# Substitutions in a minibinder against a Trp operon repressor homolog

The target is a Trp operon repressor homolog from Gammaproteobacteria.

Target sequence: MENVRWQSVLELVSLPRASEDTAMLLGLLLSHDEREAIGGRLAVFRALLDGQQSQRQIAASLGVSIATITRASNNLKTMSEAERALLSRLIL

Starting minibinder: SPARPLTPRDIEILRVSLAEAEAMGRGEPTGEILAQVPKSDDEFQDAFAALSPEDQRRVDEVYREAARRMQ

Modelled complex:
Amino acid sequence: MENVRWQSVLELVSLPRASEDTAMLLGLLLSHDEREAIGGRLAVFRALLDGQQSQRQIAASLGVSIATITRASNNLKTMSEAERALLSRLIL
Amino acid sequence: SPARPLTPRDIEILRVSLAEAEAMGRGEPTGEILAQVPKSDDEFQDAFAALSPEDQRRVDEVYREAARRMQ
């Protein structure tokens, strides 16, 4: 059941939209705290992929919890070089 | 899983890491601080994970304060 509902979200967000319409949709679907968490994770992934800062420096510059950075780093370690390159193209 | 005891190296890693964050928040150089205790991200992660939840929150607050000062 959760996978089916998550699949519906994926199909919805895959449709191209103006940024204002995306903002309305995500504002309805996500709480303030959930938006903060997603924004923090995105910033962490961008910083990790950039490769210019240690995890401690990322924590100091972004104010994101160490646990969030650890989870993001571990997620990246599970990806192939090709997958990381694709992720870099998508979010950088 | 249960946290392992803090080692003297864990304590030094955390001390230098917190000093680095505070210096970054003040816009001060960090090179001499970092040279005191060379460590990897994995070593920092392991030292942090060994802390109690309360001490983890205290460490996280140092990093949040550094970020506020840098903004």

All structures and changes in binding described here were predicted by computation, and none was measured.

## Design 1

R64S, A66E and A67I altered helix 4 of the starting binder, the initial incumbent (the best design so far). Arg64 had touched target Gly63, Ala66 had rested against target Ala60, and Ala67 had shared a backbone hydrogen bond with that same alanine.

The modelled interface deteriorated sharply, and no reliable binding pose emerged. Backbones that approach so closely may leave little room for a branched isoleucine.

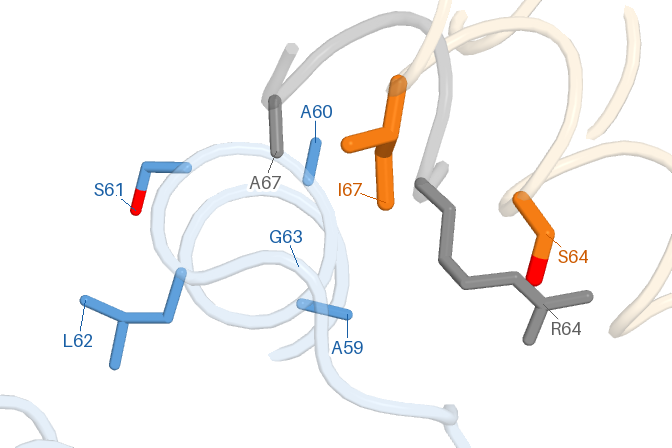
A67I and R64S beside target Ala59 to Gly63, with old side chains gray, new ones orange and target residues blue. Dashes in these pictures mark polar contacts in a single prediction; the discussion ignores those that don't recur across predictions.

## Design 2

D60G and Y63F also fell in helix 4. Asp60 had touched target Ser65 and hydrogen-bonded to the backbone of target Ile66, while Tyr63 had lain against target Arg56, Ala59, Ala60 and Ile66.

A large deterioration followed, leaving the model without a dependable pose. Glycine has no side chain to accept a hydrogen bond and tends to loosen helices, making it the likelier culprit.

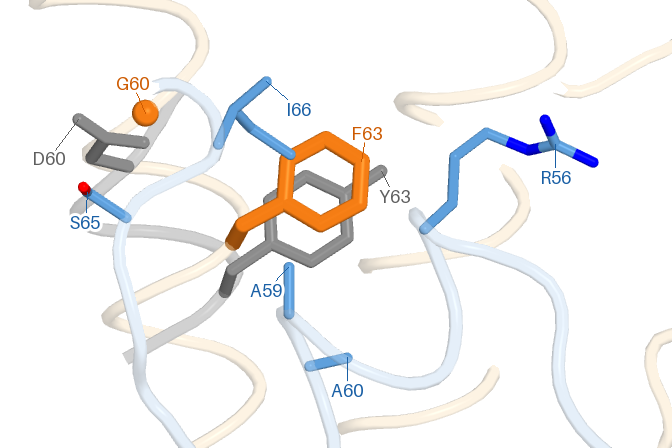
Y63F and D60G with target Arg56, Ala59, Ala60, Ser65 and Ile66.

## Design 3

D41F was paired with Q71H. Asp41, in helix 3, had touched target Ser54 and Gln55, hydrogen-bonded to the latter's backbone and formed a salt bridge with target Arg56. The binder's terminal Gln71 had no consistent partner.

The modelled interface deteriorated so far that the binder's placement became uncertain. Phenylalanine offers neither a charge nor a hydrogen-bond acceptor, and probably suited this polar site poorly.

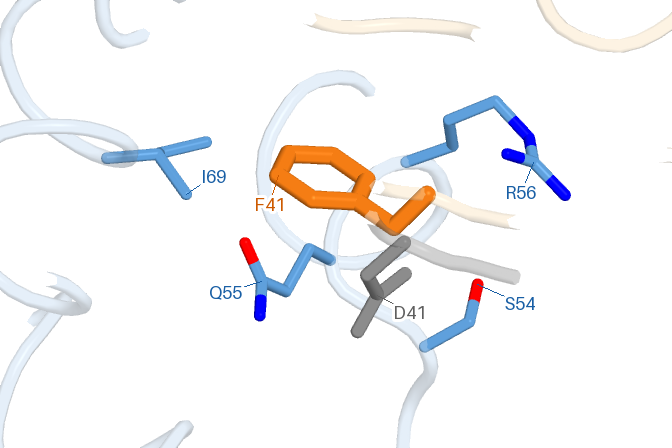
D41F among target Ser54, Gln55, Arg56 and Ile69.

## Design 4

A21Y and A67R enlarged two binder alanines near target Ala60. Ala21, in helix 1, had only grazed it, whereas Ala67 had bonded to it backbone to backbone.

The result was a severe deterioration, with no trustworthy model of the complex. Either large side chain could have held the binder away from the target's helix.

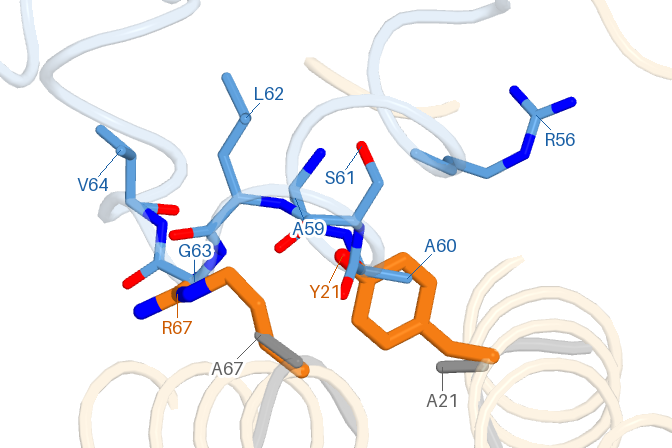
A67R and A21Y, overlaid on the earlier design's pose, near target Arg56 and Ala59 to Val64.

## Design 5

F48M and Y63M exchanged two binder rings for methionine. Phe48, in helix 3, had leaned on target Ile66, which Tyr63 also touched along with target Arg56, Ala59 and Ala60.

The modelled interface deteriorated greatly, and the pose could not be established. Methionine is hydrophobic but flexible, so it may have lacked the broad, rigid face that the rings presented.

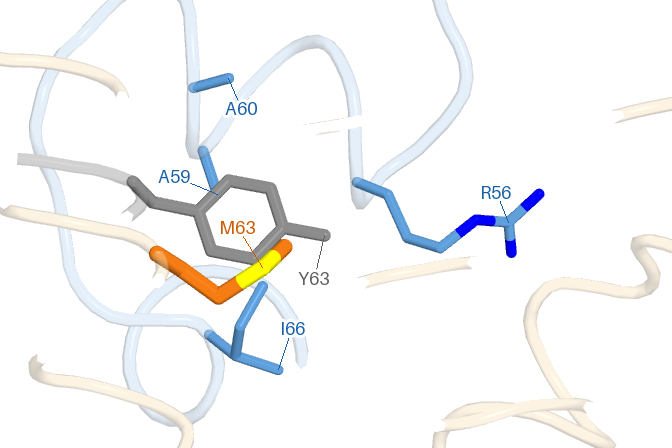
Y63M facing target Arg56, Ala59, Ala60 and Ile66.

## Design 6

S17N, Q45L and Y63S came together. Ser17, in helix 1, had touched target Arg56, and Gln45, in helix 3, had touched target Thr70. Tyr63 had covered the patch between target Arg56 and Ile66.

Again the deterioration was large and no credible pose was found. Serine would leave most of the ring's space empty, although the other substitutions may have contributed.

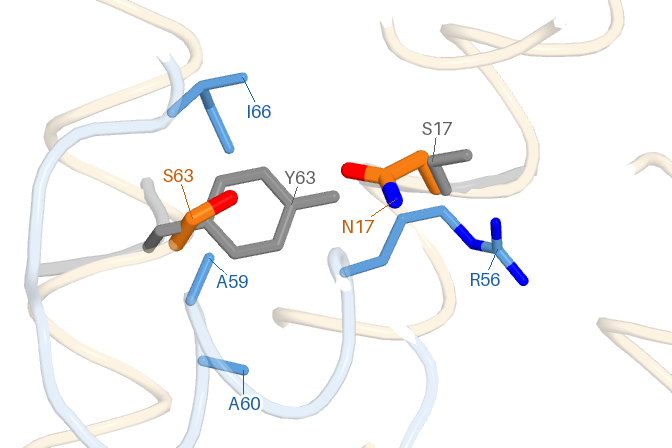
Y63S and S17N, overlaid on the earlier design's pose, with target Arg56, Ala59, Ala60 and Ile66.

## Design 7

This design combined T30P, Y63F and R64K. Thr30, in helix 2, had no lasting contact with the target. Tyr63 had lain over target Arg56, Ala59, Ala60 and Ile66, and Arg64 against target Gly63.

The modelled interface improved, and this became the incumbent, carrying all three substitutions forward. Phe63 and Lys64 kept their predecessors' partners, and Pro30 stayed out of the interface. Binder Ser40 gained a backbone hydrogen bond to target Arg56, and binder Gln45 reached target Gln55. No single substitution can be credited, but the tyrosine hydroxyl appeared dispensable, which strengthens the suspicion of D60G in design 2.

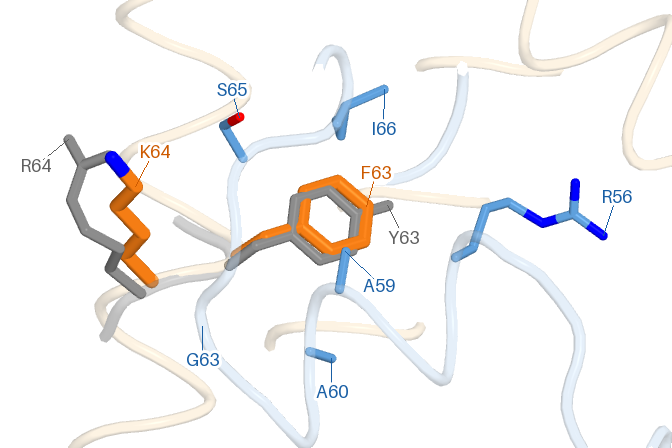
Y63F and R64K with target Arg56, Ala59, Ala60, Gly63, Ser65 and Ile66.

## Design 8

Q45R, K64A and A67L were made on the new incumbent. Gln45 had hydrogen-bonded to target Gln55 and touched target Thr70, Lys64 had met target Gly63, and Ala67 had held the backbone link to target Ala60.

The modelled interface deteriorated steeply, with no convincing placement of the binder. Crowding at binder position 67 was again a plausible cause, as was the loss of the glutamine.

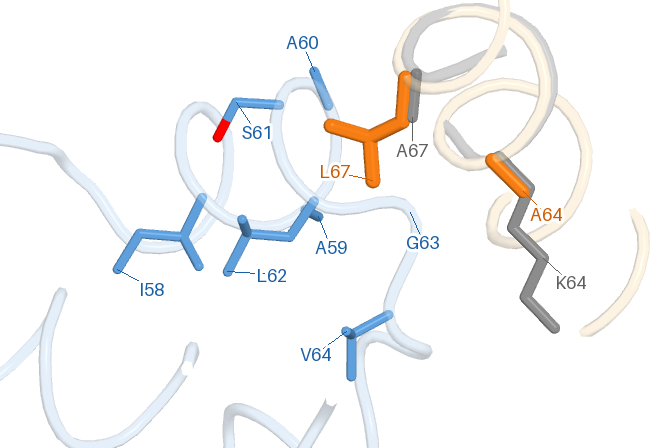
A67L and K64A, overlaid on the earlier design's pose, along target Ile58 to Val64.

## Design 9

D60N, A67K and M70E ran along helix 4. Asp60 had engaged target Ser65 and the Ile66 backbone, Ala67 the backbone of target Ala60, and Met70 target Ser61.

These brought a major deterioration and an unresolved pose. Isoleucine, arginine, leucine and lysine at binder position 67 had now all accompanied this result, suggesting a size limit, though none was tested alone.

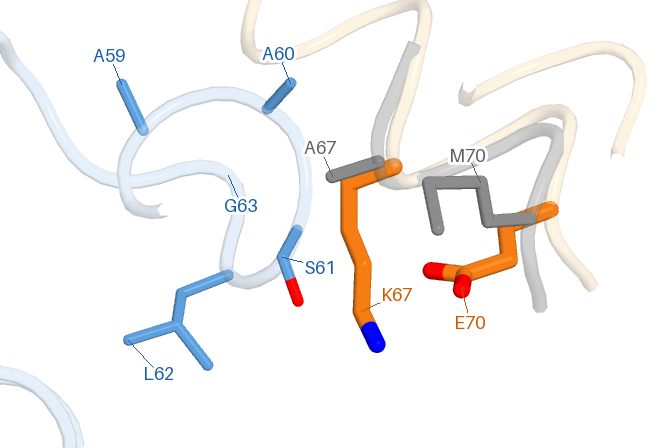
A67K and M70E beside target Ala59 to Gly63.

## Design 10

K39L, F48L and F63L introduced three leucines. Lys39, in a binder loop, had touched target Arg56 despite their shared positive charge. Phe48 had touched target Ile66, and Phe63 had spanned target Arg56, Ala59, Ala60 and Ile66.

The modelled interface deteriorated markedly. Leu39 and Leu48 kept their partners, but Leu63 reached only target Ala59 and Ile66. Target Arg56 also lost its bonds to binder Ser40 and Asp41, and binder Ala66 left target Ala60. New contacts from binder Gln45 to target Thr70 and binder Asp60 to target Ile66 did not compensate. Leucine was probably too small to replace the ring at position 63.

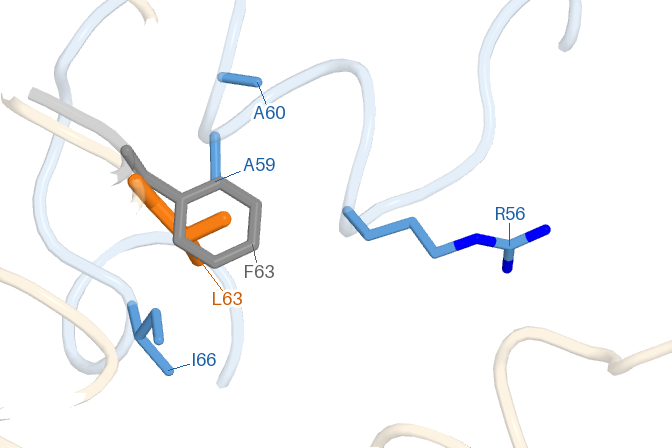
F63L with target Arg56, Ala59, Ala60 and Ile66.

## Design 11

S40K changed the loop serine that had made a backbone hydrogen bond to target Arg56. K64R restored the original arginine where Lys64 had touched target Gly63.

The modelled interface deteriorated. Arg64 still met target Gly63 and binder Ala67 gained target Leu62, but Lys40 only brushed target Arg56, and binder Asp41 lost target Ser54. An extra positive charge near the target's arginine may have been unfavorable.

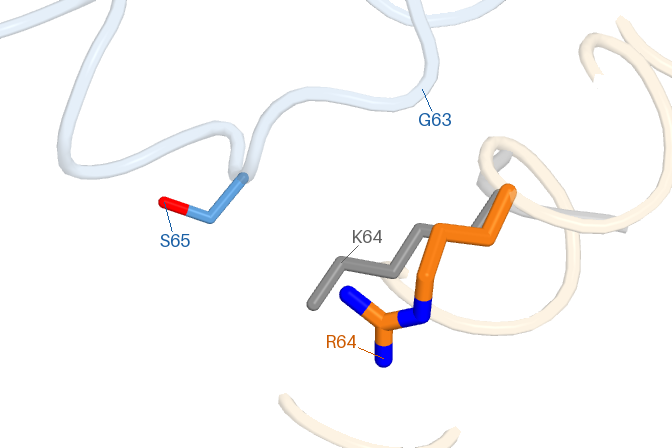
K64R next to target Gly63 and Ser65.

## Design 12

Q45T shortened the glutamine that had hydrogen-bonded to target Gln55 and touched target Thr70. D60N neutralized the aspartate that had engaged target Ser65 and the Ile66 backbone.

The net effect on the modelled interface was a deterioration. Asn60 preserved the aspartate's contacts and binder Ala67 picked up target Leu62, but Thr45 retained only target Thr70. Threonine was likely too short to reach target Gln55, although the lost charge at position 60 could also have mattered.

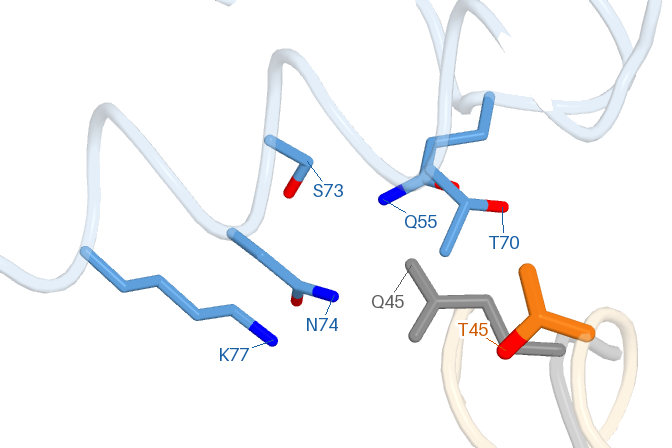
Q45T with target Gln55, Thr70, Ser73, Asn74 and Lys77.

## Design 13

E20D, K39R and K64A followed. Glu20, in helix 1, had formed a salt bridge with target Arg56 and a hydrogen bond with target Gln57. Lys39 had lain beside target Arg56, and Lys64 against target Gly63.

Relative to the incumbent, the modelled interface deteriorated. Arg39 made a backbone hydrogen bond to target Arg56, but Ala64 scarcely reached target Gly63, and Asp20 held no steady contact. Aspartate keeps glutamate's charge but is one carbon shorter, apparently too short here.

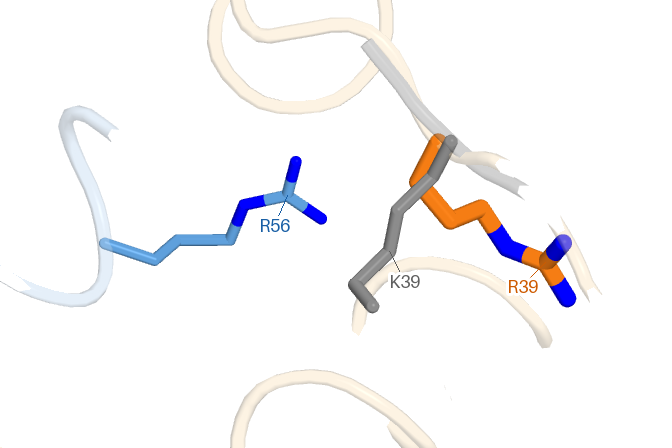
K39R beside target Arg56.

## Design 14

A66K and M70W added bulk toward the end of helix 4, where Ala66 had touched target Ala60 and Met70 target Ser61.

The modelled interface deteriorated substantially. Lys66 made only glancing contact with target Ala60, while Trp70 stayed on target Ser61. Binder Phe44 gained target Gln55, and binder Gln71 hydrogen-bonded to the target Ser61 backbone. These contacts do not explain so large a decline.

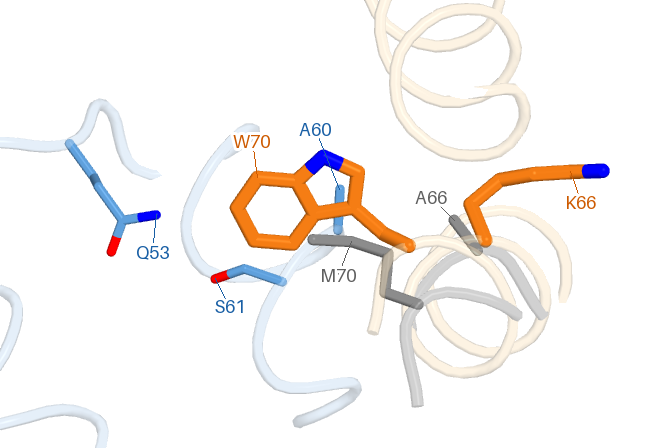
M70W and A66K near target Gln53, Ala60 and Ser61.

## Design 15

K39F and K64I replaced two binder lysines with hydrophobic residues. The first had sat against the like-charged target Arg56, and the second against target Gly63.

This pairing made the modelled interface deteriorate. Both new residues kept those partners, but binder Ser40 lost its hydrogen bond to target Arg56, and binder Asp41 lost target Ser54. Relief of charge repulsion may have been outweighed by isoleucine, whose branched side chain is less suited to a helix than lysine's.

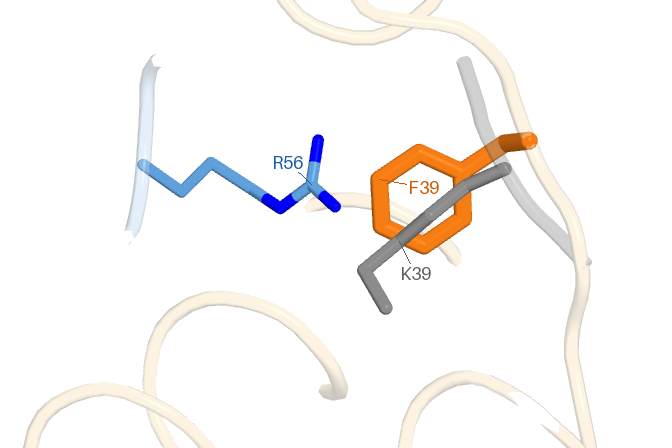
K39F against target Arg56.

## Design 16

D41S, D60Y and A66F were tried together. Asp41 had engaged target Ser54, Gln55 and Arg56, Asp60 had engaged target Ser65 and Ile66, and Ala66 had touched target Ala60.

The deterioration was drastic, and the model settled on no reliable pose. Both aspartates had hydrogen-bonded to the target's backbone, so replacing them together probably removed anchors that oriented the binder.

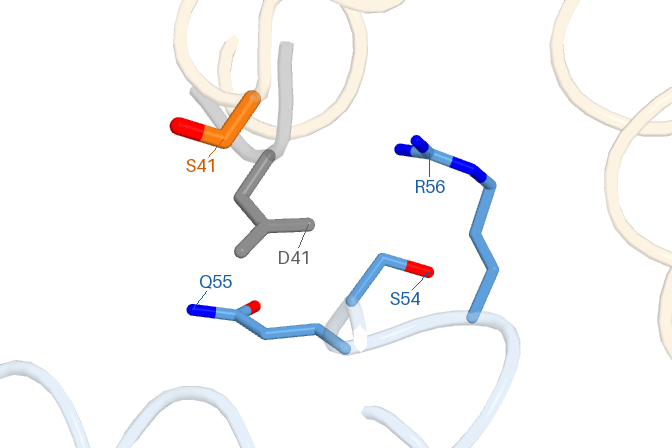
D41S, overlaid on the earlier design's pose, with target Ser54, Gln55 and Arg56.

## Design 17

M24W enlarged a helix 1 residue that had touched target Gln57 and Ala60. D41E lengthened the aspartate that had bound target Ser54, Gln55 and Arg56.

The modelled interface deteriorated heavily. Glu41 reproduced the aspartate's contacts, and Trp24 additionally reached target Arg56. However, binder Ser17 and Ser40 lost their contacts with that arginine, and binder Glu20 lost its hydrogen bond to target Gln57. The bulky tryptophan may have disturbed this network.

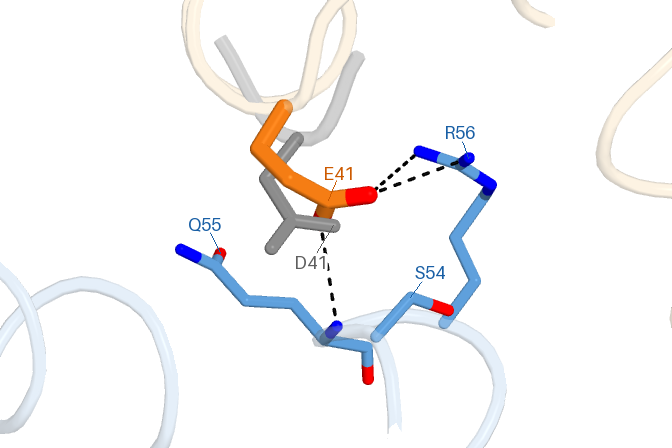
D41E with target Ser54, Gln55 and Arg56.

## Design 18

L34A shrank a helix 2 leucine that had no regular contact with the target. K39F replaced the lysine lying close to the positive charge of target Arg56.

The modelled interface improved, and the design became the incumbent with both substitutions. Phe39 rested against target Arg56, which Ala34 lightly brushed. The gain came even though binder Ser40 lost its hydrogen bond and binder Asp41 lost both target Ser54 and its salt bridge.

An aromatic ring can interact favorably with arginine, whereas lysine repels it. Yet K39F was also in design 15, so its value may depend on its company: Ala34 may have made room for the ring, or K64I may have masked a benefit.

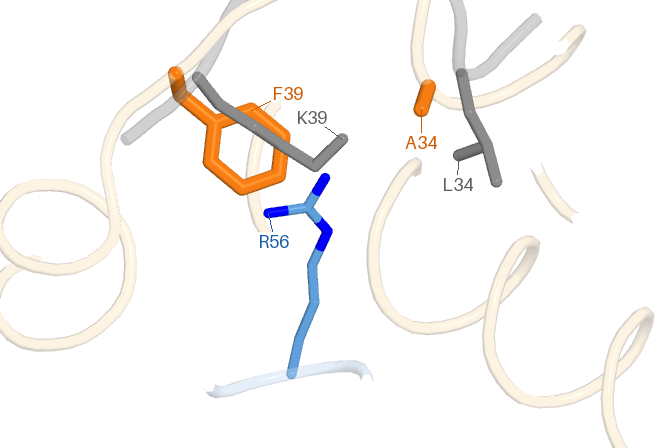
K39F and L34A around target Arg56.

## Design 19

D41P and F63H were applied to this incumbent. Asp41 had still hydrogen-bonded to the backbone of target Gln55, and Phe63 had covered target Arg56, Ala59, Ala60 and Ile66.

The modelled interface deteriorated profoundly, leaving the pose in doubt. Proline's side chain cannot make the aspartate's hydrogen bond, and histidine is smaller and more polar than phenylalanine, so either could have been responsible.

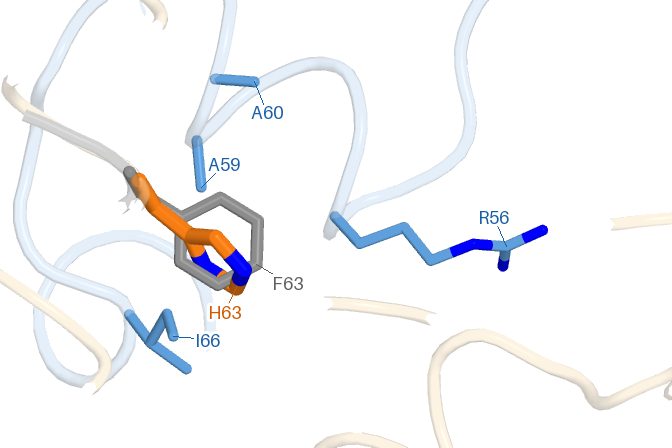
F63H, overlaid on the earlier design's pose, facing target Arg56, Ala59, Ala60 and Ile66.

## The resulting binder

Design 18 was the best overall, carrying T30P, L34A, K39F, Y63F and R64K. Its modelled interface was confidently predicted and greatly improved over the start.

Final sequence: SPARPLTPRDIEILRVSLAEAEAMGRGEPPGEIAAQVPFSDDEFQDAFAALSPEDQRRVDEVFKEAARRMQ

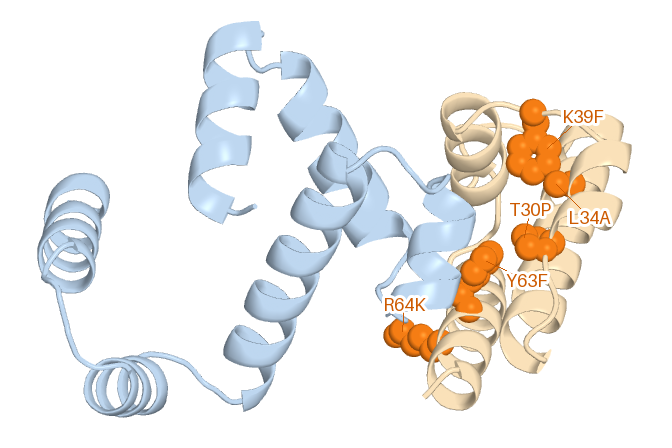
The final complex, with the target pale blue, the binder pale orange and side chains that differ from the start as orange spheres.

## What this target wants

The predictions favor a large, hydrophobic aromatic ring at binder position 63, covering target Arg56, Ala59, Ala60 and Ile66. Binder Phe44 and Phe48 complete the packing around target Ile66. Beside target Arg56, the favored design has phenylalanine at position 39, together with alanine at 34.

Polar residues surround this core. Binder Glu20 needs its length to reach target Arg56 and Gln57, as Gln45 appears to for target Gln55. Binder Asp41 and Asp60 supply acceptors for the target's backbone, and binder Asp42 pairs with target Lys77. Binder Lys64 lies against target Gly63, and binder Met24 against target Gln57 and Ala60.

The predictions disfavor enlarging binder Ala21, Met24, Ala66 or Ala67 around target Ala60, shrinking the ring at position 63, removing the backbone-binding acceptors, and adding positive charge near target Arg56. Because every substitution was tested alongside others, these preferences remain inferences.